# Recognition of a Serratia CbtA Toxin by a Nanobody

The target was a Serratia protein of the CbtA family, the toxin component of a toxin–antitoxin system.

Target sequence: MKTTAIELGGLPAPAIYQQLLTFLLDRHYGLTLNDTPYSDPEAVRTQIDTGASIQETINDLVEEHCLVRIDRNLRPWMEHSAYLSAGDILRAYRAIGLSLQKS

The starting binder was a nanobody: QVQLQESGGGLVQAGGSLRLSCAASGSISRIIIMGWYRQAPGKEREFVAAIFSSGRTKYADSVKGRFTISRDNAKNTVYLQMNSLKPEDTAVYYCAVLLFQPGKSVYWGQGTQVTVSS

Predicted starting complex, target first:
Amino acid sequence: MKTTAIELGGLPAPAIYQQLLTFLLDRHYGLTLNDTPYSDPEAVRTQIDTGASIQETINDLVEEHCLVRIDRNLRPWMEHSAYLSAGDILRAYRAIGLSLQKS
Amino acid sequence: QVQLQESGGGLVQAGGSLRLSCAASGSISRIIIMGWYRQAPGKEREFVAAIFSSGRTKYADSVKGRFTISRDNAKNTVYLQMNSLKPEDTAVYYCAVLLFQPGKSVYWGQGTQVTVSS
């Protein structure tokens, strides 16, 4: 499957944007799009229109809904951020088959 | 249901200023984003500006430095201060909100006309 690399500051195509939202919500928070405003296709469109990154979009949900990560189980005594990091985004791109290499 | 009421549109000479307001009312869950789009005759609707619940703002390149978006959370109202207006800013301006809820989450106002004469 061919994929297009995402450049710094650029946004992915709408279908890929939604795919990344789906992946990140499930992997890190145990949620589906139907648990969020983004089951409404117009809501996804507004995020793309505003230029909001996937990271910004999910971190707004984390803040507004007080979401808790489900993938942080190694050191419960350490304070861990509930927010997605740039590293989480990069790993999501790799996991769904997006590549930084040539087509 | 959610209702959006825009106000503040009108006719202004180039170089002038207008301030748009949009108040949200009705069965309102938490508002994540409030913003503005515009549509000129014969053109597609385009994004203008948005303000997030965090206070983050986003602007279309065509309005950066001239327009300022702000909100009053107590009134569920968003404002668009439009300075240094140009004839190409002439359009119907639409308010939009994104609510934190499943199902239908985006709502639109009816629009307010802004006309900038040269």

The target site comprised helices and loops carrying acidic residues, including Asp49, Glu56, Asp60 and Glu64, alongside uncharged ones such as Pro37, Ala43 and Leu61. All structures and binding outcomes were model predictions, and experiments might disagree.

Each design was made from, and compared with, the best so far, called the template. Swaps always refer to the binder, and numbering runs sequentially along each chain.

## Design 1

The swaps were p.Ile33Thr, p.Phe100Leu, p.Pro102Gln and p.Lys104His. Phe100, in CDR3, had packed against target Pro37, Leu61 and His65; the others made only glancing contacts. In simulations, the variant was predicted to bind about as favorably as the template, which was kept. Leu100 exchanged target Leu61 for Glu64, Gln102 lay against target Asp35, and His104 hydrogen-bonded to target Asp40. Gains and losses may have cancelled.

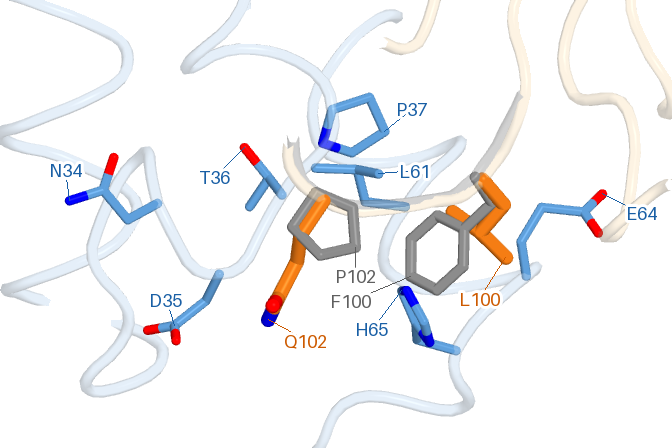
Swaps p.Phe100Leu and p.Pro102Gln near target Asp35, Pro37 and His65, with old side chains gray, new ones orange and target residues blue. Only one of the repeated predictions is pictured each time, with dashes for its possible hydrogen bonds; the text goes by what most predictions agree on, which may be fewer bonds.

## Design 2

This design combined p.Phe52Val, p.Leu99Tyr, p.Phe100Tyr and p.Ser105Tyr. Phe52 and Leu99 had only grazed the target, while Phe100 and Ser105 packed on its Pro37. Versus the template, the variant was probably a far weaker binder. No reliable pose emerged. The added tyrosines might have crowded CDR3, but no single swap could be blamed.

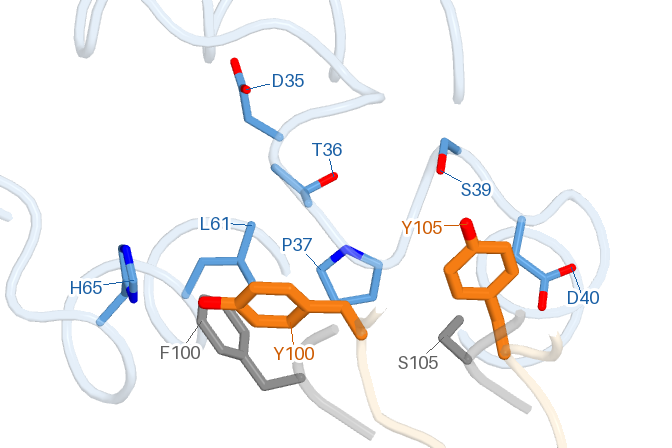
Swaps p.Phe100Tyr and p.Ser105Tyr near target Pro37, Asp40 and Leu61.

## Design 3

The lone swap was p.Ser105Pro. This CDR3 serine had hydrogen-bonded to the backbone of target Pro37 and, through its own backbone, to target Asp40. The variant was flagged as probably much looser than the template. It could not be placed with confidence. Proline lacks both a hydroxyl and a backbone NH, and this template may have depended on those bonds.

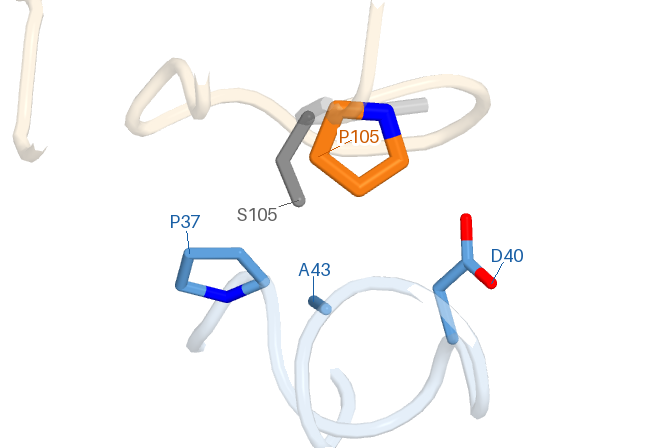
Swap p.Ser105Pro beside target Pro37, Asp40 and Ala43.

## Design 4

In CDR2, p.Phe52Leu replaced a ring that brushed target Gln47, Thr50, Ala52 and Asp60. Grafting it onto the template left the predicted grip about the same, and it was not adopted. Leu52 found no lasting contact. Binder Ile33 gained packing on target Thr46, while some neighboring salt bridges lapsed. The ring had apparently contributed little in these largely polar surroundings.

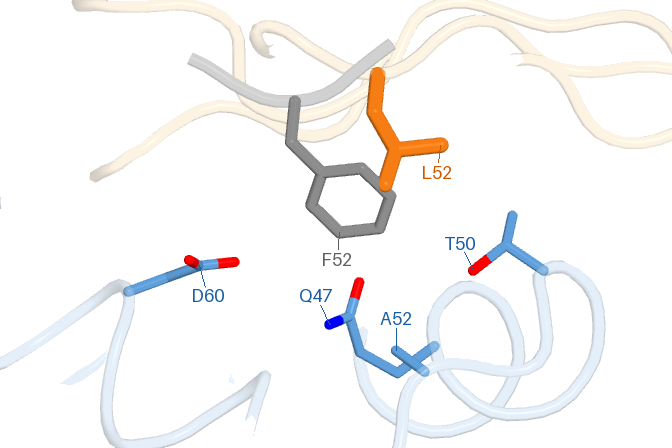
Swap p.Phe52Leu among target Gln47, Thr50, Ala52 and Asp60.

## Design 5

The binder received p.Arg30Val, p.Ser53Asn, p.Arg56Gly and p.Leu98Glu. Arg30 and Ser53 had engaged target Glu64, Arg56 had paired with target Glu56 and Asp60, and Leu98 had rested on target Tyr38 and Ala43. The computed outcome was a steep decline in binding. The pose was unresolved. Removing positive charges while adding a negative one plausibly worked against this acidic surface.

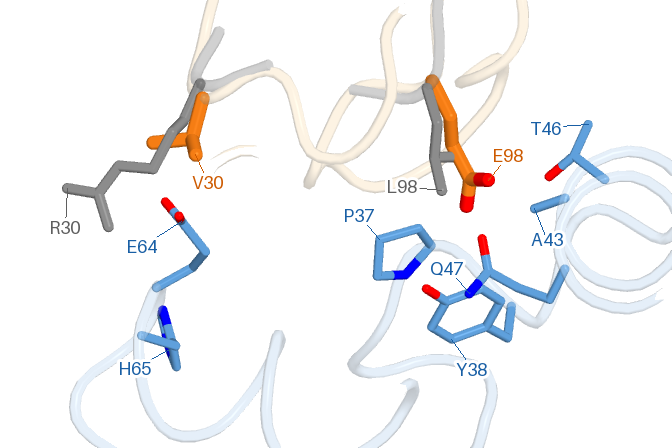
Swaps p.Leu98Glu and p.Arg30Val near target Tyr38, Ala43 and Glu64.

## Design 6

On its own, p.Phe100Tyr added a hydroxyl to the ring lying against target Pro37, Leu61 and His65. Predicted affinity stayed about level, and the template stood. Tyr100 kept the same partners, though binder Val106 slipped off target Thr46. The hydroxyl seemed tolerated but unused, so this swap alone was unlikely to explain Design 2.

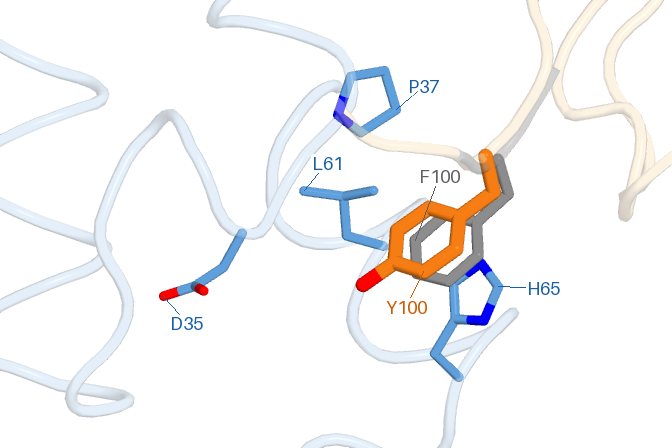
Swap p.Phe100Tyr against target Pro37, Leu61 and His65.

## Design 7

The swaps were p.Phe52Arg, p.Thr57Ile, p.Gln101Glu and p.Ser105Pro. Phe52 and Gln101 had skimmed the target, Thr57 had stayed clear, and Ser105 had bonded to target Pro37 and Asp40. In simulations, the variant was predicted to bind more favorably, and it became the template, carrying every swap forward.

Arg52 hydrogen-bonded to target Gln47 and formed salt bridges with target Glu56 and Asp60, displacing some pairings by binder Arg56 and Lys58. Ile57 and Glu101 made little or no contact, and Pro105 packed on target Pro37 and Asp40. Arginine's charge suited the site and was the likeliest contributor, although it was never tested alone. The contrast with Design 3 suggested that proline's effect depended on context.

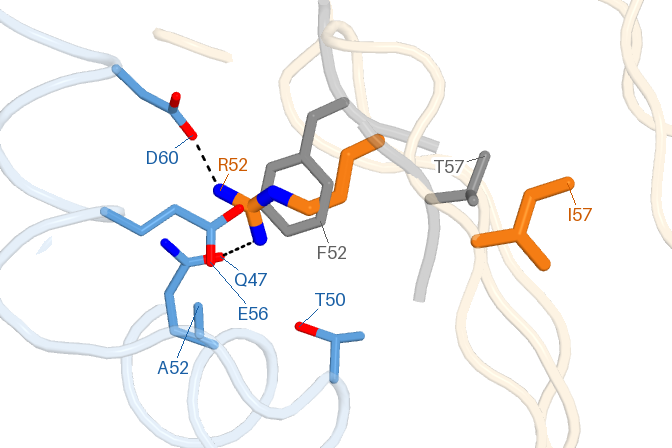
Swaps p.Phe52Arg and p.Thr57Ile near target Gln47, Glu56 and Asp60.

## Design 8

This design joined p.Arg52Gln, p.Lys58Ser, p.Glu101Val and p.Pro102Tyr. Arg52 had bridged target Glu56 and Asp60, Lys58 had leaned on target Thr50, Glu101 had grazed target Pro37, and Pro102 had covered target Asp35 and Thr36. Against the template, it was probably much the weaker binder. No trustworthy pose was found. Glutamine cannot form salt bridges, a possible cause, though the other swaps might have shared responsibility.

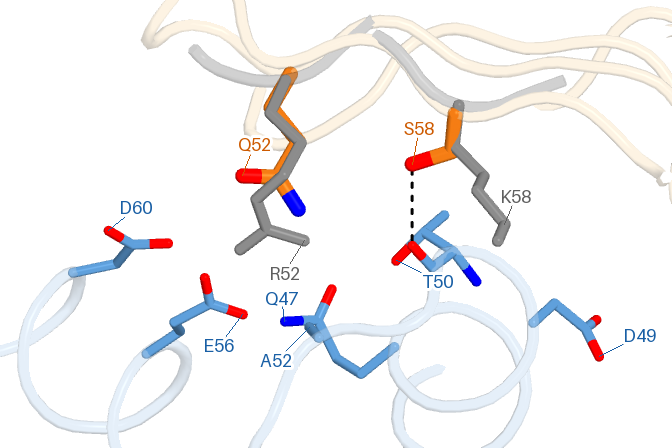
Swaps p.Arg52Gln and p.Lys58Ser near target Thr50, Glu56 and Asp60.

## Design 9

In CDR1, p.Ile32Asn replaced a side chain in light contact with target Pro37, Tyr38 and Gln47. The variant was flagged as probably tighter and became the template. Asn32 hydrogen-bonded to target Tyr38, and binder Arg52 settled against target Thr50, although Pro105 lost its packing. A small amide with a polar partner apparently served better than a loosely fitted hydrocarbon.

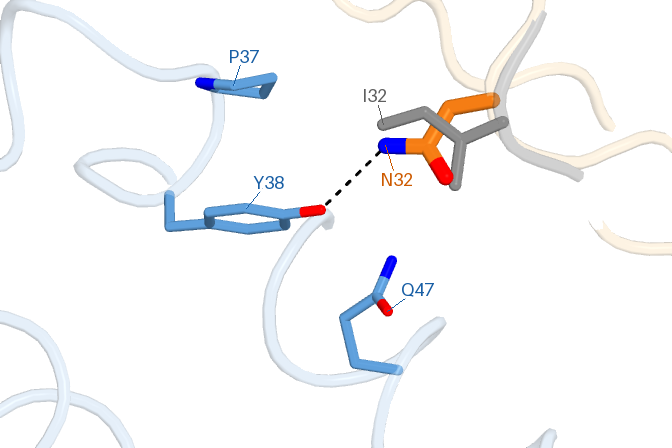
Swap p.Ile32Asn beside target Pro37, Tyr38 and Gln47.

## Design 10

The swap p.Pro102Leu altered the CDR3 residue resting on target Asp35 and Thr36. It greatly loosened the modelled grip. Leu102 touched target Asp35 and His65, and new backbone hydrogen bonds appeared elsewhere, but binder Phe100 left target Leu61 and Arg52 stopped packing on target Glu56. Leucine may have pulled the loop out of position, though the contacts did not explain so large a loss.

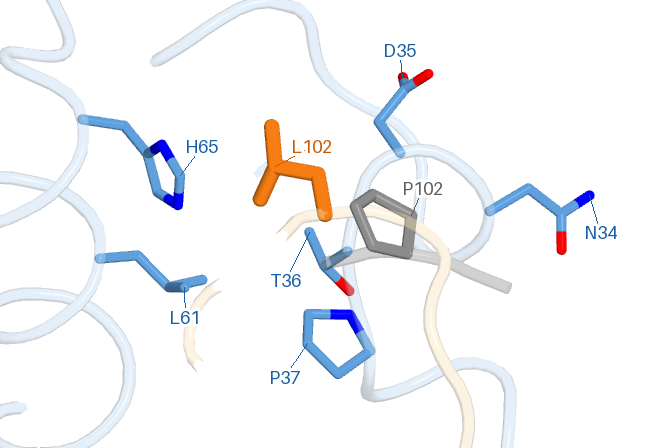
Swap p.Pro102Leu near target Asp35, Thr36 and His65.

## Design 11

The changes were p.Arg56Ser, p.Lys58Arg, p.Phe100Asn and p.Pro102Ala. Arg56 and Lys58 had met target Thr50, with Arg56 also bridging target Glu56. Phe100 had lain on target Asp60, Leu61 and Glu64, and Pro102 on target Asp35 and Thr36. The predicted result was a large decline. The binder shifted, none of the new residues held a contact, and the hydrogen bonds of Asn32 and Arg52 to target Tyr38 and Gln47 disappeared. Several anchors had probably been removed together.

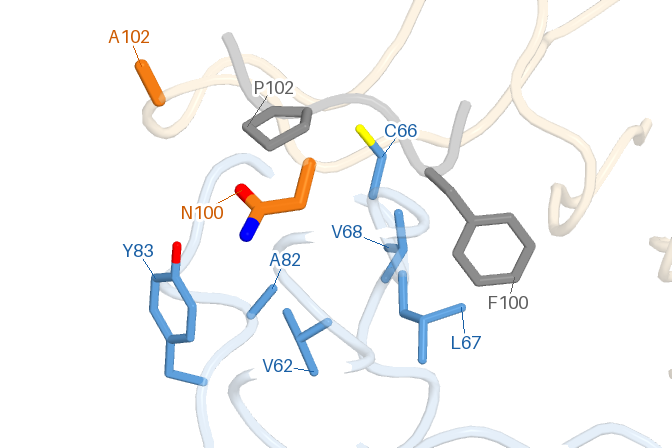
Swaps p.Phe100Asn and p.Pro102Ala in superimposed models, with target Val62, Leu67 and Tyr83.

## Design 12

Here p.Pro102Gln stood alone, at the position facing target Asp35 and Thr36. Predicted affinity was essentially unchanged, so proline was retained. Gln102 kept both partners, while nearby packing was reshuffled. Proline's rigidity therefore seemed dispensable, and a polar side chain apparently suited this polar patch better than leucine had.

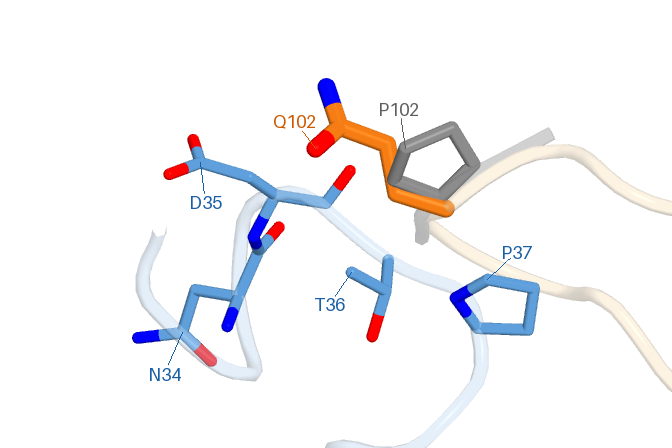
Swap p.Pro102Gln beside target Asp35 and Thr36.

## Design 13

This variant carried p.Asn32Lys, p.Lys58Gly, p.Leu99Phe and p.Pro102Ala. The old residues had, respectively, bonded to target Tyr38, packed on its Thr50, brushed its Pro37 and covered its Asp35 and Thr36. Simulated binding was far less favorable than the template's. In a shifted pose, Lys32 paired with target Asp60, but binder Tyr37 lost its bond to target Asp49, and binder Glu101 approached the like-charged target Glu64. The new salt bridge seemingly could not offset the disrupted fit.

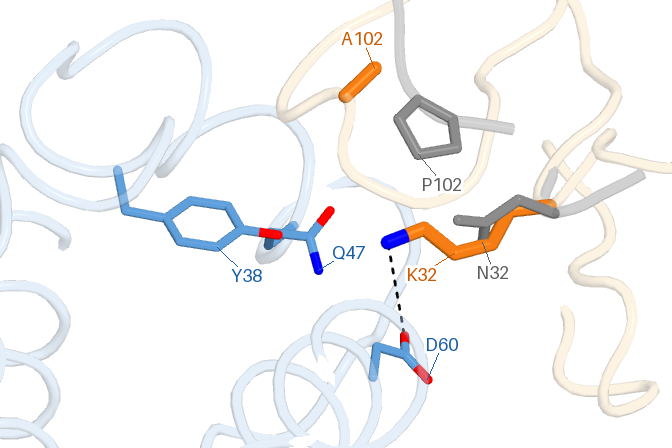
Swaps p.Pro102Ala and p.Asn32Lys in superimposed models, with target Tyr38, Gln47 and Asp60.

## Design 14

The swaps were p.Arg30Val, p.Ser54Leu, p.Arg56Asp and p.Leu98Thr. The arginines had paired with target Glu64 and Glu56, Ser54 had skimmed that same Glu56, and Leu98 had sat on target Ala43. Relative to the template, this was probably a far poorer binder. Its placement was uncertain. As in Design 5, lost salt bridges and added negative charge offered a reasonable but untested explanation.

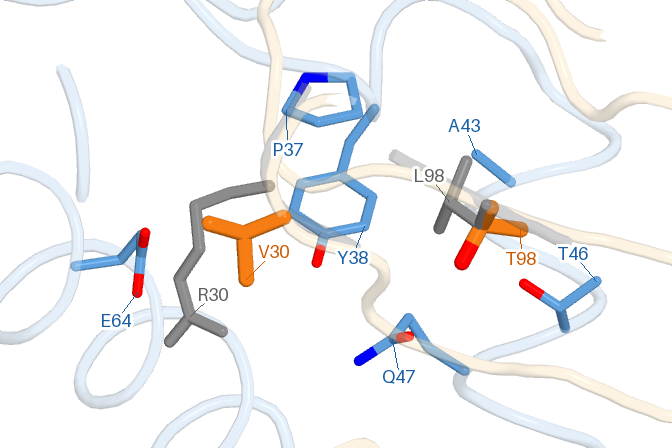
Swaps p.Leu98Thr and p.Arg30Val near target Ala43, Thr46 and Glu64.

## Design 15

The swap p.Leu98Ile changed the branching of the CDR3 side chain on target Ala43. The variant was flagged as probably much looser. Ile98 packed on target Thr46 instead, while binder Ile33 lost that residue and Arg52 lost packing on target Thr50. Since the side chains are isomers, shape probably mattered here beyond hydrophobicity alone.

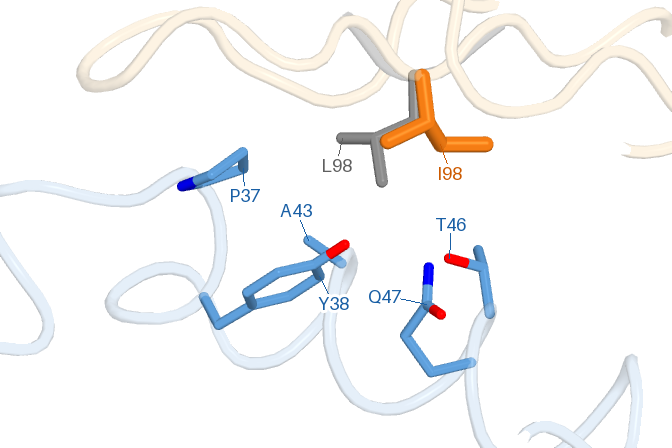
Swap p.Leu98Ile near target Ala43 and Thr46.

## Design 16

This design combined p.Ile33Phe, p.Glu101Arg, p.Pro102Arg and p.Val106Ile. Ile33 had packed on target Thr46 and Thr50, and Val106 on target Glu42 and Ala43. Glu101 and Pro102 had faced target Pro37 and Asp35, respectively. Together the swaps loosened the predicted grip. Arg102 gained a salt bridge to target Asp35 and Phe33 kept its partners, but Ile106 traded target Ala43 for Thr46, and Arg52 packed less closely. Extra bulk may have outweighed the added attraction.

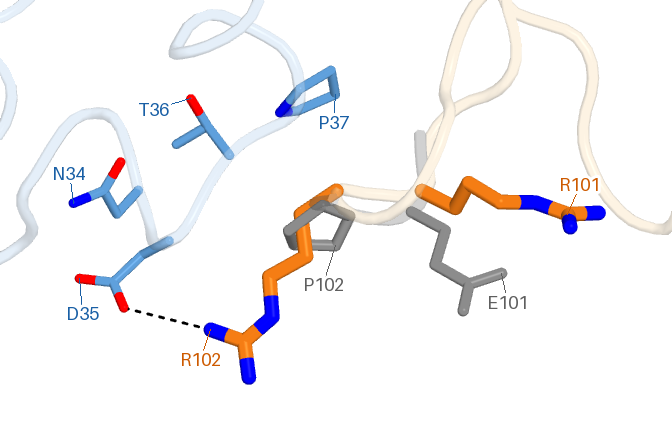
Swaps p.Pro102Arg and p.Glu101Arg near target Asp35, Thr36 and Pro37.

## What the target favored

Design 9 was best overall, carrying p.Ile32Asn, p.Phe52Arg, p.Thr57Ile, p.Gln101Glu and p.Ser105Pro. It was predicted to bind far better than the starting nanobody, with a confidently modelled interface.

Final sequence: QVQLQESGGGLVQAGGSLRLSCAASGSISRINIMGWYRQAPGKEREFVAAIRSSGRIKYADSVKGRFTISRDNAKNTVYLQMNSLKPEDTAVYYCAVLLFEPGKPVYWGQGTQVTVSS

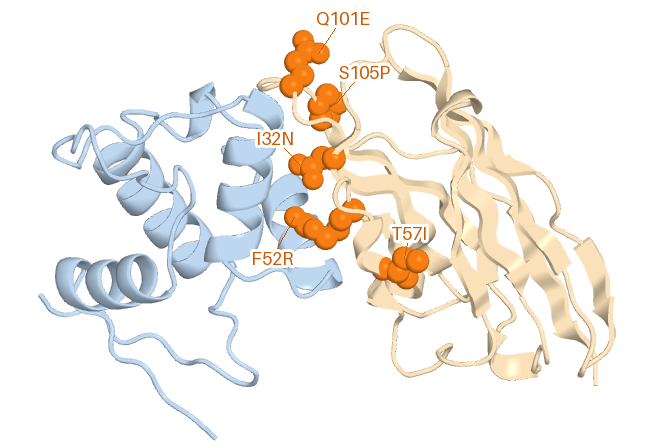
The final complex, with the target pale blue, the binder pale orange and side chains differing from the start as orange spheres.

The predictions favored well-placed positive charge: binder Arg52 between target Glu56 and Asp60, Arg56 at target Glu56, and Arg30 at target Glu64. They also favored a small polar residue, Asn32, facing target Tyr38. The binder's framework supported these, with Tyr37 and Phe47 at target Asp49, and Arg45 and Trp108 at target Glu42.

Nonpolar packing came from binder Ile33, Leu98, Phe100 and Val106. Position 98 preferred leucine to isoleucine, position 100 accepted either aromatic residue tested, and position 102 took proline or glutamine. The predictions argued against leucine at 102, proline at 105 without accompanying swaps, and combinations that stripped away the arginines or added bulk around the packed positions.